# Mutating a nanobody against a DUF3024 protein

The target, a DUF3024 domain-containing protein from Gammaproteobacteria: MSQYTFPVTPQLNAISEFLSEAHARIQQNFTTINPVVGINQQMRASGIPADVITIDCLTSNRRILIILHDSTPDVARYQFGKRDRDPEKAYREIALNALTADQLYQWMGEYFSE

The starting nanobody: QVQLQESGGGLVQPGGSLRLSCAASGRTSRSDVMSWFRQAPGKEREFVAVAISADSLTFYADSVQGRFTVSRDDAKNTVYLQMNSLKPEDTAVYYCAILLSDFFDPRLQYWGQGTQVTVSS

Predicted structure:
């Protein structure tokens, strides 16, 4: 089922494929972690050429937040935060080609298990 | 209800600089997305720059990268656009916009009335 209101950028498509793989691996290897992935395109609807990915863990109330901006297609910005409050820390950078299914699996397994 | 007021526009020679300001009044948050757009005569409005958080996560259109700097002062509820090395192609009405966020879930967008920037040789 499509969650997109606008055309999918190449970087969003690539990350979405890796997220599907990583999510499946989390479900196979963890019994208490059931992450929910969301795509937010409201910035794009407002004219800002960016998409936001959220990965939420309900049991730990934690969130991984990823921003993909069209002007820097080779880089993702991310933050480890909480579902119930505004982001409080500076965003970090990661090369898009390093944000693989393995990397996403590691982030989810480590951050949502704390 | 948020109101936005731009200032700092004007006439400048190519190669010059201007600093635009946009003061926000009403409800604001450090997680709000503050941005600049511009519209030249006969063209569609285009994205210029965005400041996503108080911690200076910023992005720029390719045409202004390296020349423009967006910043925000959350204590004053103000976003700035420092424009250096101005070119005639930068001539436009510049608009400030704010996209209100609640737990980084943007919902409502407000626009200023715009300020004219003219770069002429």
């Amino acid at each position: 089922m499509s969650q997109y209101t606008f055309p999918v950028t190449p970087q969003l498509n690539a990350i979405s494929e890796f997220l599907s793989e990583a999510h499946a691996r989390i479900q196979q290897n963890f019994t208490t972690i059931n992450p929910v992935v969301g795509i937010n395109q409201q910035m794009r609807a407002s004219g800002i050429p960016a998409d936001v990915i959220t990965i939420d863990c309900l049991t730990s109330n934690r969130r991984i937040l990823i921003i993909l901006h069209d002007s820097t297609p080779d880089v993702a910005r991310y933050q480890f935060g909480k579902r119930d409050r505004d982001p409080e820390k500076a965003y970090r950078e990661i090369a898009l080609n390093a944000l693989t299914a393995d990397q996403l699996y590691q982030w989810m397994g480590e951050y949502f298990s704390e | 209800q948020v109101q936005l007021q731009e200032s700092g526009g004007g006439l400048v020679q190519p190669g010059g600089s201007l600093r635009l300001s946009c003061a926000a009044s009403g409800r604001t948050s450090r997680s709000d997305v503050m941005s600049w757009f511009r519209q030249a005569p006969g063209k569609e409005r285009e994205f210029v720059a965005v400041a996503i958080s108080a911690d200076s996560l910023t992005f720029y259109a390719d045409s202004v990268q390296g020349r423009f700097t967006v910043s925000r002062d959350d204590a004053k509820n103000t976003v700035y656009l420092q424009m250096n090395s101005l070119k005639p192609e930068d001539t436009a009405v510049y608009y400030c916009a704010i996209l209100l966020s609640d737990f980084f879930d943007p919902r409502l967008q407000y626009w200023g009335q715009g300020t004219q920037v003219t770069v002429s040789s």

The site on the target includes a helix bearing Gln42, Met43 and Ser46, the adjoining Ile48, a sheet displaying Val52, Arg63, Leu65, Ile67, His69 and Arg77, and a charged loop from Arg83 to Tyr91. The nanobody's CDR1 meets that loop, CDR2 lies mainly against the sheet, and CDR3 spans helix, sheet and loop. Numbering is sequential along each chain, without an antibody scheme.

All structures and binding effects here, however plausible, are computed rather than measured. Every mutation is in the binder, and each mutant is compared with the reference, the leading design at that point, beginning with the starting nanobody.

1. Should Phe103 to Leu, Phe104 to Gly and Arg107 to Asn be made in CDR3, predicted recognition of the target continues about unaltered. Leu103 keeps the backbone hydrogen bond to the target's Arg63 and stays against the charged loop, though it loses Asp86. Gly104 gives up the ring's hold on the target's Val52, Leu65, Ile67 and Pro87, while position 107 only grazes Gln42 either way. The contacts do not explain why these losses cost so little. The reference stays.

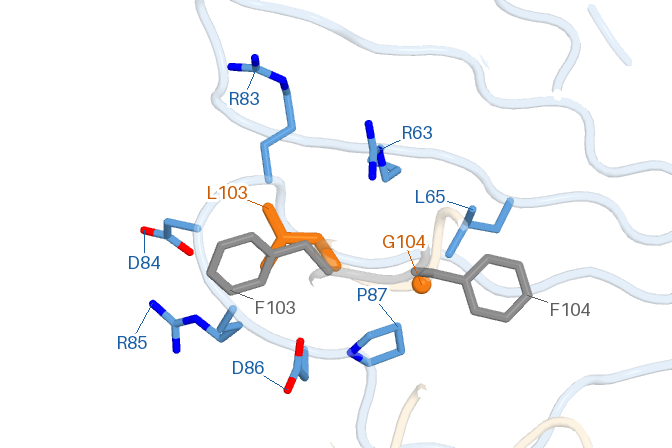
Phe103 to Leu and Phe104 to Gly near the target's Arg63, Leu65 and Arg83 to Pro87, with old side chains gray, new ones orange and target residues blue. Dashes in these pictures mark polar contacts in a single prediction; the text follows the consensus of the predictions, so the two can differ.

2. Note on Leu57 to His with Phe59 to Leu: predicted binding goes down sharply. In the reference, these CDR2 residues cover the target's Ile67, His69, Arg77 and Tyr91. The mutant cannot be placed reliably, so its contacts are unknown. A more polar residue at 57 or the loss of a flat ring at 59 could each weaken that cover.

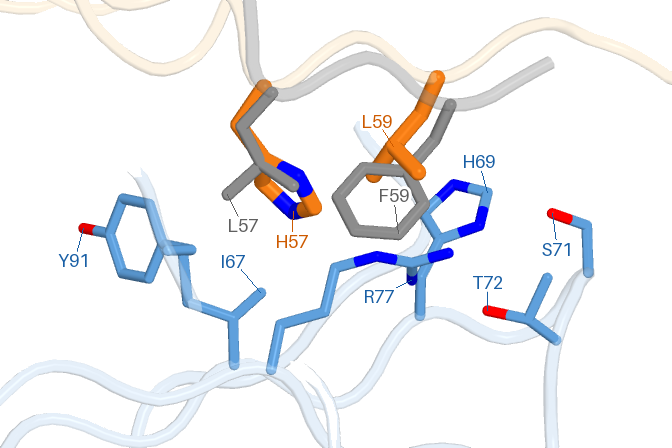
Leu57 to His and Phe59 to Leu beside the target's Ile67, His69, Arg77 and Tyr91.

3. Next come Phe59 to Gln and Phe103 to Asn, and predicted affinity is much worsened. Polar amides replace one ring on the target's sheet and another against its Asp84 to Asp86. No dependable arrangement emerges, and the two mutations cannot be judged separately.

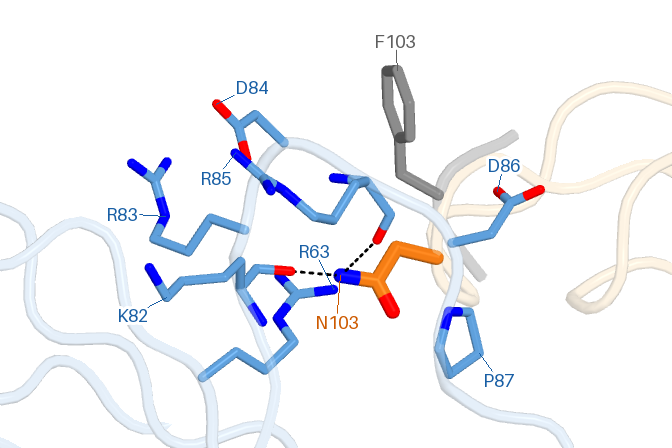
Phe103 to Asn near the target's Arg63 and Lys82 to Pro87.

4. Should Phe59 to Asn, Phe104 to Gly and Gln109 to Ser be made, modelled recognition deteriorates greatly. Gln109 had hydrogen-bonded to the backbone of the target's Ser46, and the mutant's placement is too uncertain to say what survives. Gly104 is tolerated in mutant 1, which casts suspicion on the other mutations or on the combination.

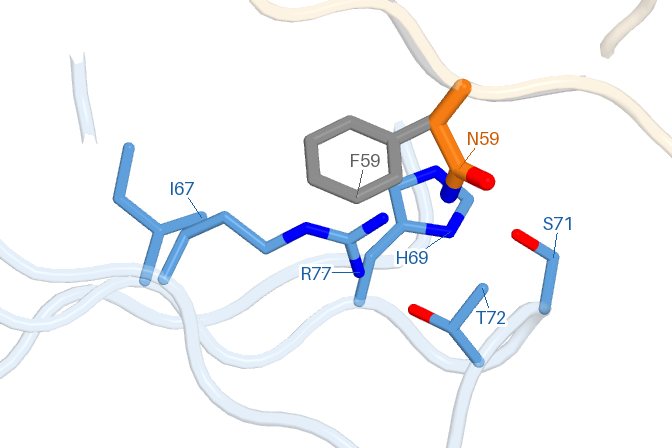
Asn59, replacing Phe, laid onto the earlier pose near the target's Ile67, His69 and Arg77.

5. Note on Ser35 to His, Phe103 to Gly and Phe104 to Thr: computed binding goes far down, with no trustworthy pose. Histidine adds bulk where the CDR1 serine sat against the target's Ile48, while CDR3 loses both its phenylalanine rings. Crowding, lost nonpolar surface or both may be responsible.

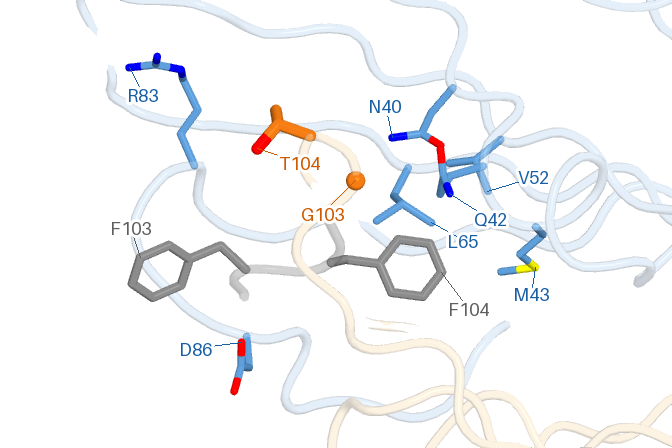
Phe103 to Gly and Phe104 to Thr laid onto the earlier pose, near the target's Val52, Leu65, Arg83 and Asp86.

6. With Ser31 to Gly, Ser53 to Lys and Phe103 to Trp, predicted affinity is worsened. Gly31 drops the hydrogen bond to the target's Asp86, while Lys53 gains one to the backbone of Pro87. Trp103 leaves the target's Asp84 to Asp86 for Leu65 and Pro87, and its backbone bonds to Asn40 instead of Arg63 and Asp86. The larger ring may not fit the old seat, though it is not tested alone.

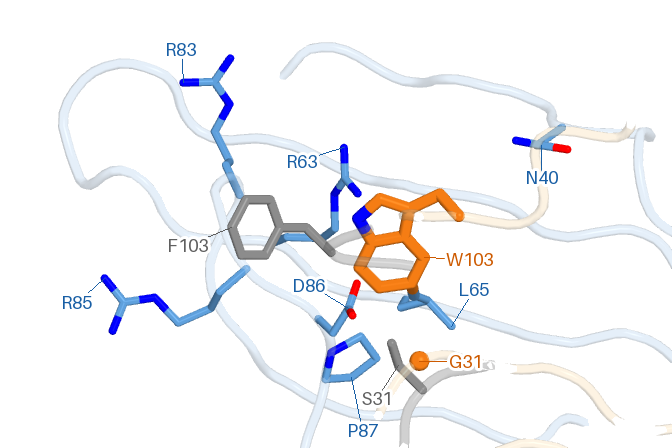
Phe103 to Trp and Ser31 to Gly near the target's Asn40, Leu65, Asp86 and Pro87, with the old binder laid onto the new pose.

7. Should Phe59 to Gln and Phe103 to Gln be made, predicted recognition deteriorates severely. As in mutant 3, amides replace the rings against the target's sheet and loop, and no credible pose results. The extra length of glutamine over asparagine at 103 brings no rescue.

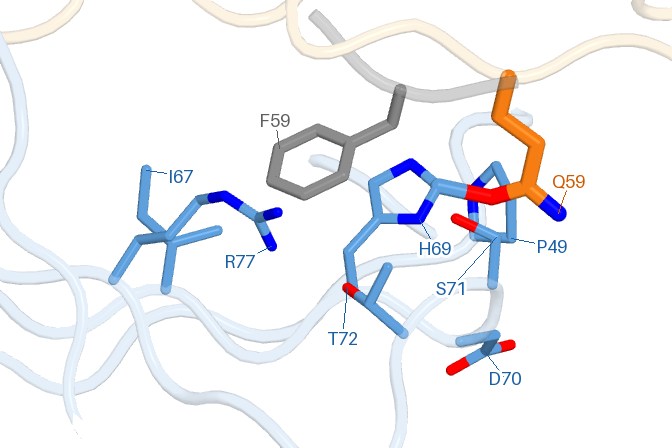
Phe59 to Gln among the target's Ile67, His69 and Arg77.

8. Note on Pro106 to Leu: predicted binding goes up. Proline touched only the target's Gln42, whereas leucine also reaches Met43, a natural partner for a nonpolar side chain. In CDR2, Ser53 gains a hydrogen bond to the backbone of the target's Lys89 and contact with Tyr91. Better cover of the helix is a likely cause, perhaps helped by a less constrained backbone. This mutant becomes the reference.

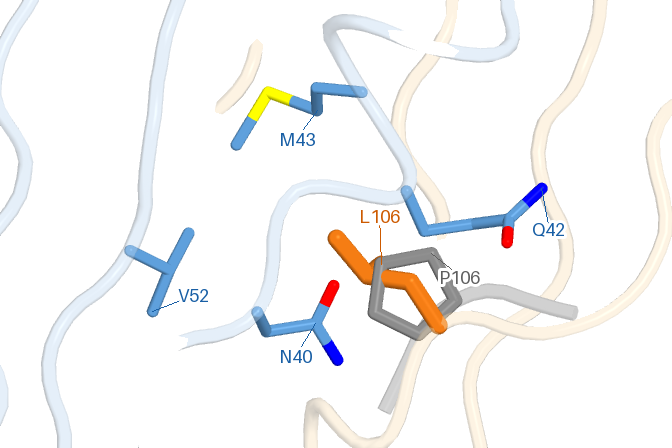
Pro106 to Leu beside the target's Asn40, Gln42, Met43 and Val52.

9. For Ser31 to Gln with Phe103 to Leu, computed affinity is worsened. Gln31 rests against the target's Asp86 and Pro87 without the serine's hydrogen bond, and Leu103 keeps Asp84 and Arg85 but loses Asp86. CDR2 also loses its bonds to the target's Lys89. Since mutant 1 tolerates Leu103, its effect may depend on context, or Gln31 may be at fault.

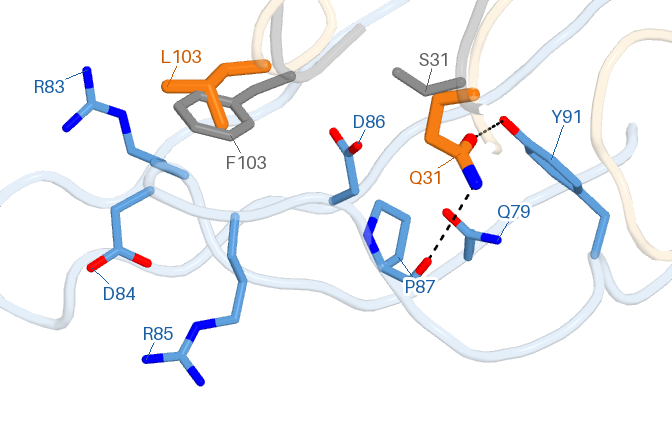
Phe103 to Leu and Ser31 to Gln along the target's Arg83 to Pro87.

10. Should Leu99 to Ile, Asp105 to Asn and Gln109 to Asn be made, predicted recognition improves. Ile99 keeps the target's Gln42 and Met43 and adds Ser46. Asp105 only brushed the target's Asn40, whereas Asn105 hydrogen-bonds to Arg63. Asn109 still touches the target's Ser46, without the former hydrogen bond. The binder's Arg30 and Asp55 gain salt bridges to Asp86 and Lys89, respectively. No single mutation can claim the gain, and all three pass into the new reference.

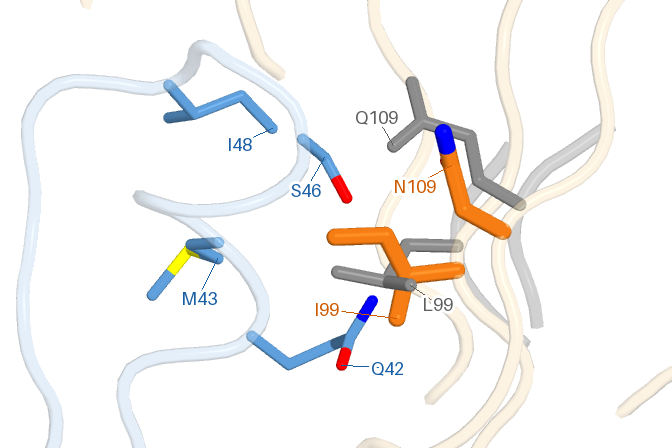
Leu99 to Ile and Gln109 to Asn against the target's Gln42, Met43, Ser46 and Ile48.

11. Note on Phe103 to Arg with Leu106 to Pro: modelled binding goes down steeply. Arg103 loses the ring's loop contacts and brings a positive charge close to the target's Arg63. Pro106 loses the target's Met43 and, lacking an amide hydrogen, cannot donate a backbone hydrogen bond; the bond to Asn40 disappears. Both recent salt bridges vanish too. Repulsion probably compounds the reversal of a helpful mutation.

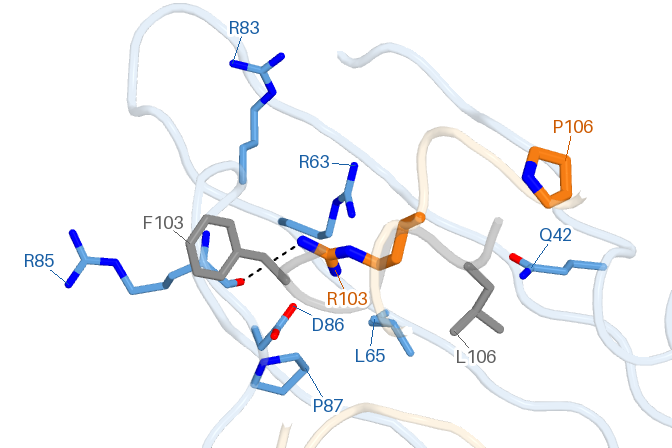
Phe103 to Arg and Leu106 to Pro near the target's Gln42, Arg63 and Asp86, with the old binder laid onto the new pose.

12. With Ser31 to Thr, predicted affinity is roughly maintained. Threonine touches the target's Asp86 and Pro87 but loses the hydrogen bond to Asp86, and the binder's Arg30 loses its salt bridge there. These polar links may be worth little, as is common where water competes for them. The reference keeps serine.

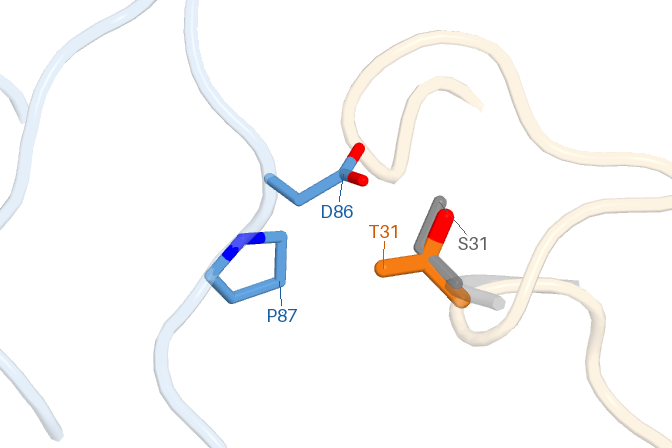
Ser31 to Thr beside the target's Asp86 and Pro87.

13. Should Ser31 to Gly and Arg107 to Gly be made, computed recognition improves. Gly31 merely skims the target's Asp86 and Pro87. Arg107 hardly met the target's Gln42, but Gly107 bonds to it through the backbone. The binder's Ser53 gains a hydrogen bond to Tyr91, and Ser56 settles against Lys89 and Tyr91, although the Arg30 and Asp55 salt bridges go. Glycine's flexibility may let the loops seat better. Both mutations enter the reference, their shares unresolved.

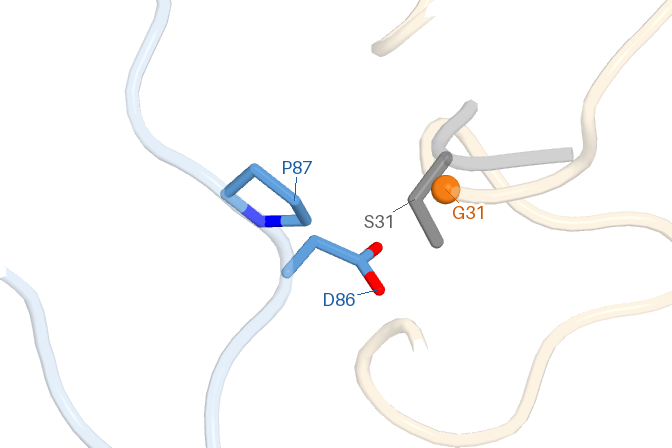
Ser31 to Gly next to the target's Asp86 and Pro87.

14. Note on Arg30 to His, Gly31 to Thr and Asp55 to Leu: predicted binding goes down. His30 bonds to the target's Asp86, replacing the arginine's bond to the Pro87 backbone, and Thr31 finds no lasting partner. Leu55 reaches the target's Pro87 and Lys89, where aspartate had no stable contact. However, the binder's Ser53 loses Tyr91 and its Asp32 approaches the like-charged Asp86, either of which could outweigh the gains.

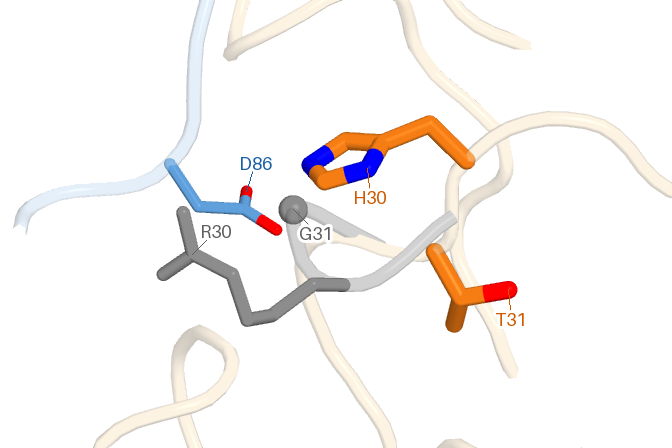
Arg30 to His and Gly31 to Thr near the target's Asp86, with the old binder laid onto the new pose.

15. With Asp55 to Leu alone, modelled affinity is worsened. Leucine reaches the target's Leu65, Gln79 and Pro87, but the binder's Ile52 loses Ile67 and Ser53 again loses Tyr91. Both Leu55 mutants suggest that a new contact can cost more than it brings if it draws CDR2 out of place.

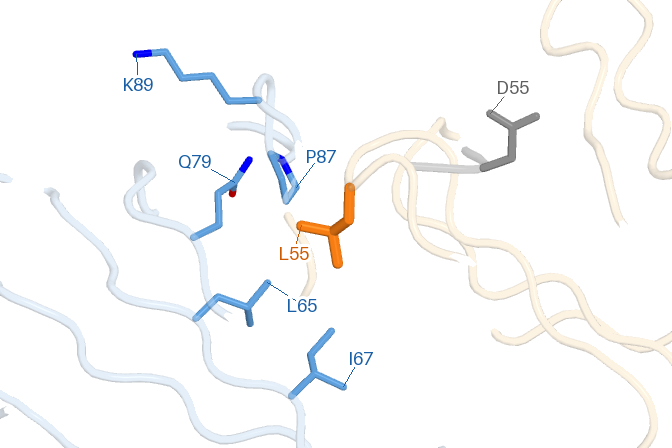
Asp55 to Leu near the target's Leu65, Gln79 and Pro87, with the old binder laid onto the new pose.

16. Should Ser56 to Arg, Leu57 to Gly and Asn105 to His be made, predicted recognition deteriorates markedly. Arg56 trades the serine's contacts with the target's Lys89 and Tyr91 for a backbone bond to Arg77. Gly57 gives up the target's Ile67 and Arg77 and scarcely reaches Tyr91, while His105 loses the bond to Arg63. Any of these losses could contribute.

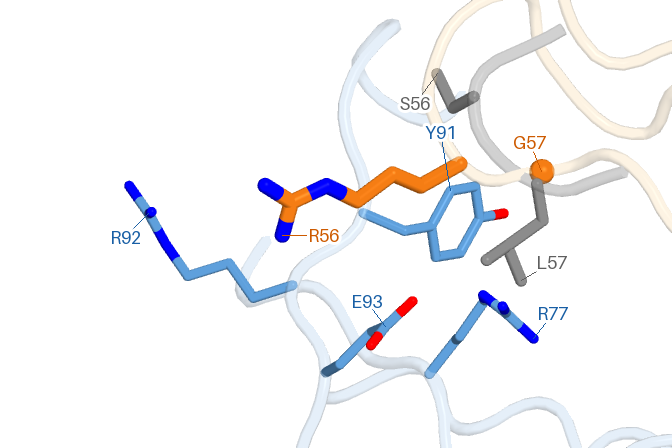
Ser56 to Arg and Leu57 to Gly near the target's Arg77 and Tyr91, with the old binder laid onto the new pose.

17. Note on Phe103 to Gly: computed binding goes down. The backbone bond to the target's Arg63 survives, but contact with Asp84 and Arg85 is gone, and the binder's Ser56 slips off Tyr91. This single mutation shows that the side chain contributes, probably by giving the loop a broad surface to rest against.

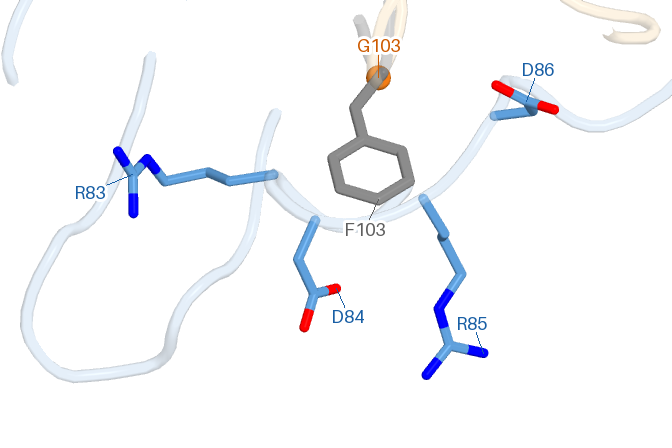
Phe103 to Gly beside the target's Arg83 to Asp86.

18. For Ser29 to Glu, predicted affinity is about maintained. Serine made only glancing contact with the target's Asp86, and glutamate puts a like charge nearby. The absence of a clear penalty suggests a peripheral position where water can screen the repulsion. The mutation is not carried forward.

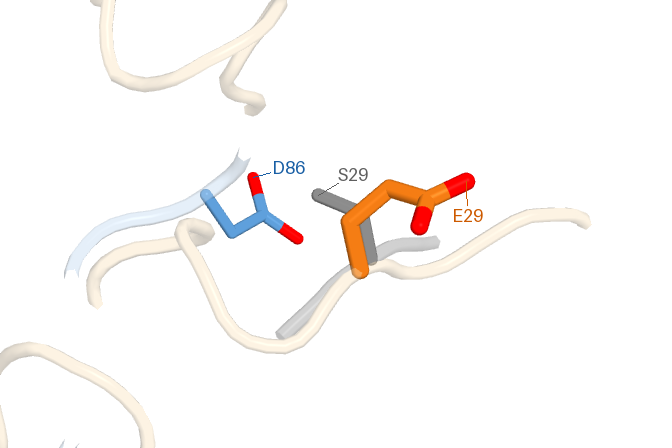
Ser29 to Glu near the target's Asp86.

19. Should Phe59 to Tyr be made, predicted recognition continues essentially unaltered. Tyrosine stays against the target's His69 but loses Arg77. Every mutant lacking a ring here fares far worse, so aromatic character may be what matters, although those mutants all carry other changes. The reference keeps phenylalanine.

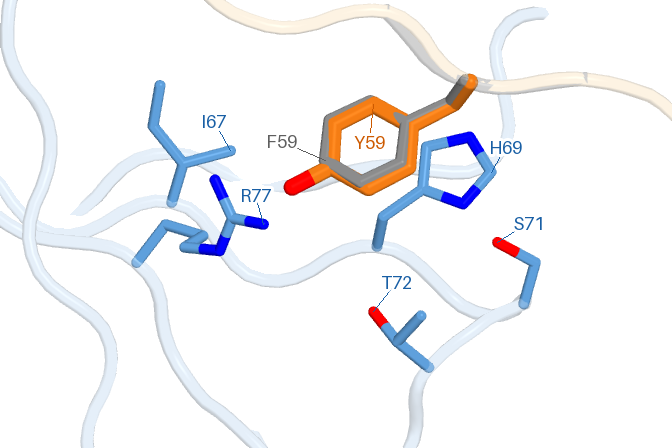
Phe59 to Tyr among the target's Ile67, His69 and Arg77.

The best design overall is mutant 13, which carries Ser31 to Gly, Leu99 to Ile, Asp105 to Asn, Pro106 to Leu, Arg107 to Gly and Gln109 to Asn. It is predicted to bind far better than the starting nanobody, and its interface is modelled with confidence.

Its sequence: QVQLQESGGGLVQPGGSLRLSCAASGRTSRGDVMSWFRQAPGKEREFVAVAISADSLTFYADSVQGRFTVSRDDAKNTVYLQMNSLKPEDTAVYYCAIILSDFFNLGLNYWGQGTQVTVSS

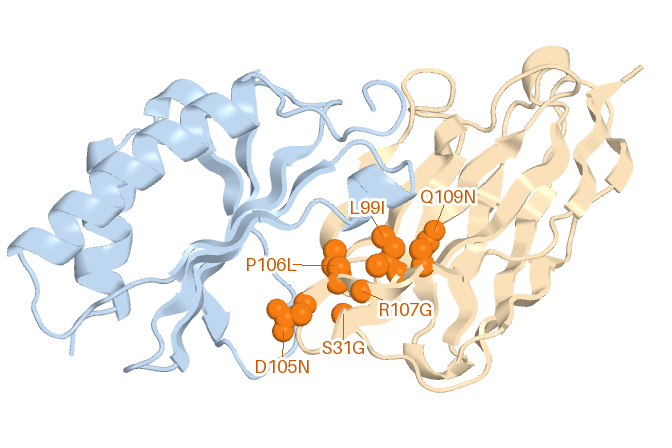
The whole final complex, with the target pale blue, the binder pale orange and side chains that differ from the start as orange spheres.

Against this target, the predictions favor nonpolar cover of the helix and sheet, edged with hydrogen bonds. On the helix, the binder's Ile99 and Leu106 cover Gln42 and Met43, with leucine preferred to proline at 106 in a direct test. Asn105, Gly107 and Asn109 bond to the target's Arg63, Gln42 and Ser46, though each is only adopted in combination. The binder's Ser35, Phe37, Phe47 and Val50 surround the target's Ile48.

On the sheet, the predictions favor an aliphatic residue at binder position 57 and an aromatic ring at 59, over the target's Ile67, His69 and Arg77. The binder's Phe104 covers Val52, Leu65, Ile67 and Pro87, although one mutant manages without it. Along the target's loop, they favor phenylalanine at 103 against Asp84 and Arg85, serines at 53 and 56 by Tyr91 and Lys89, and glycine at 31 when paired with Gly107.

The predictions disfavor leucine at 55, glycine at 103 and, on evidence from combined mutations, amides at 59 and 103 or a positive charge at 103 near the target's Arg63. Salt bridges to the target's loop appear dispensable, and a design that keeps CDR2 and CDR3 well seated is favored over one that simply adds contacts.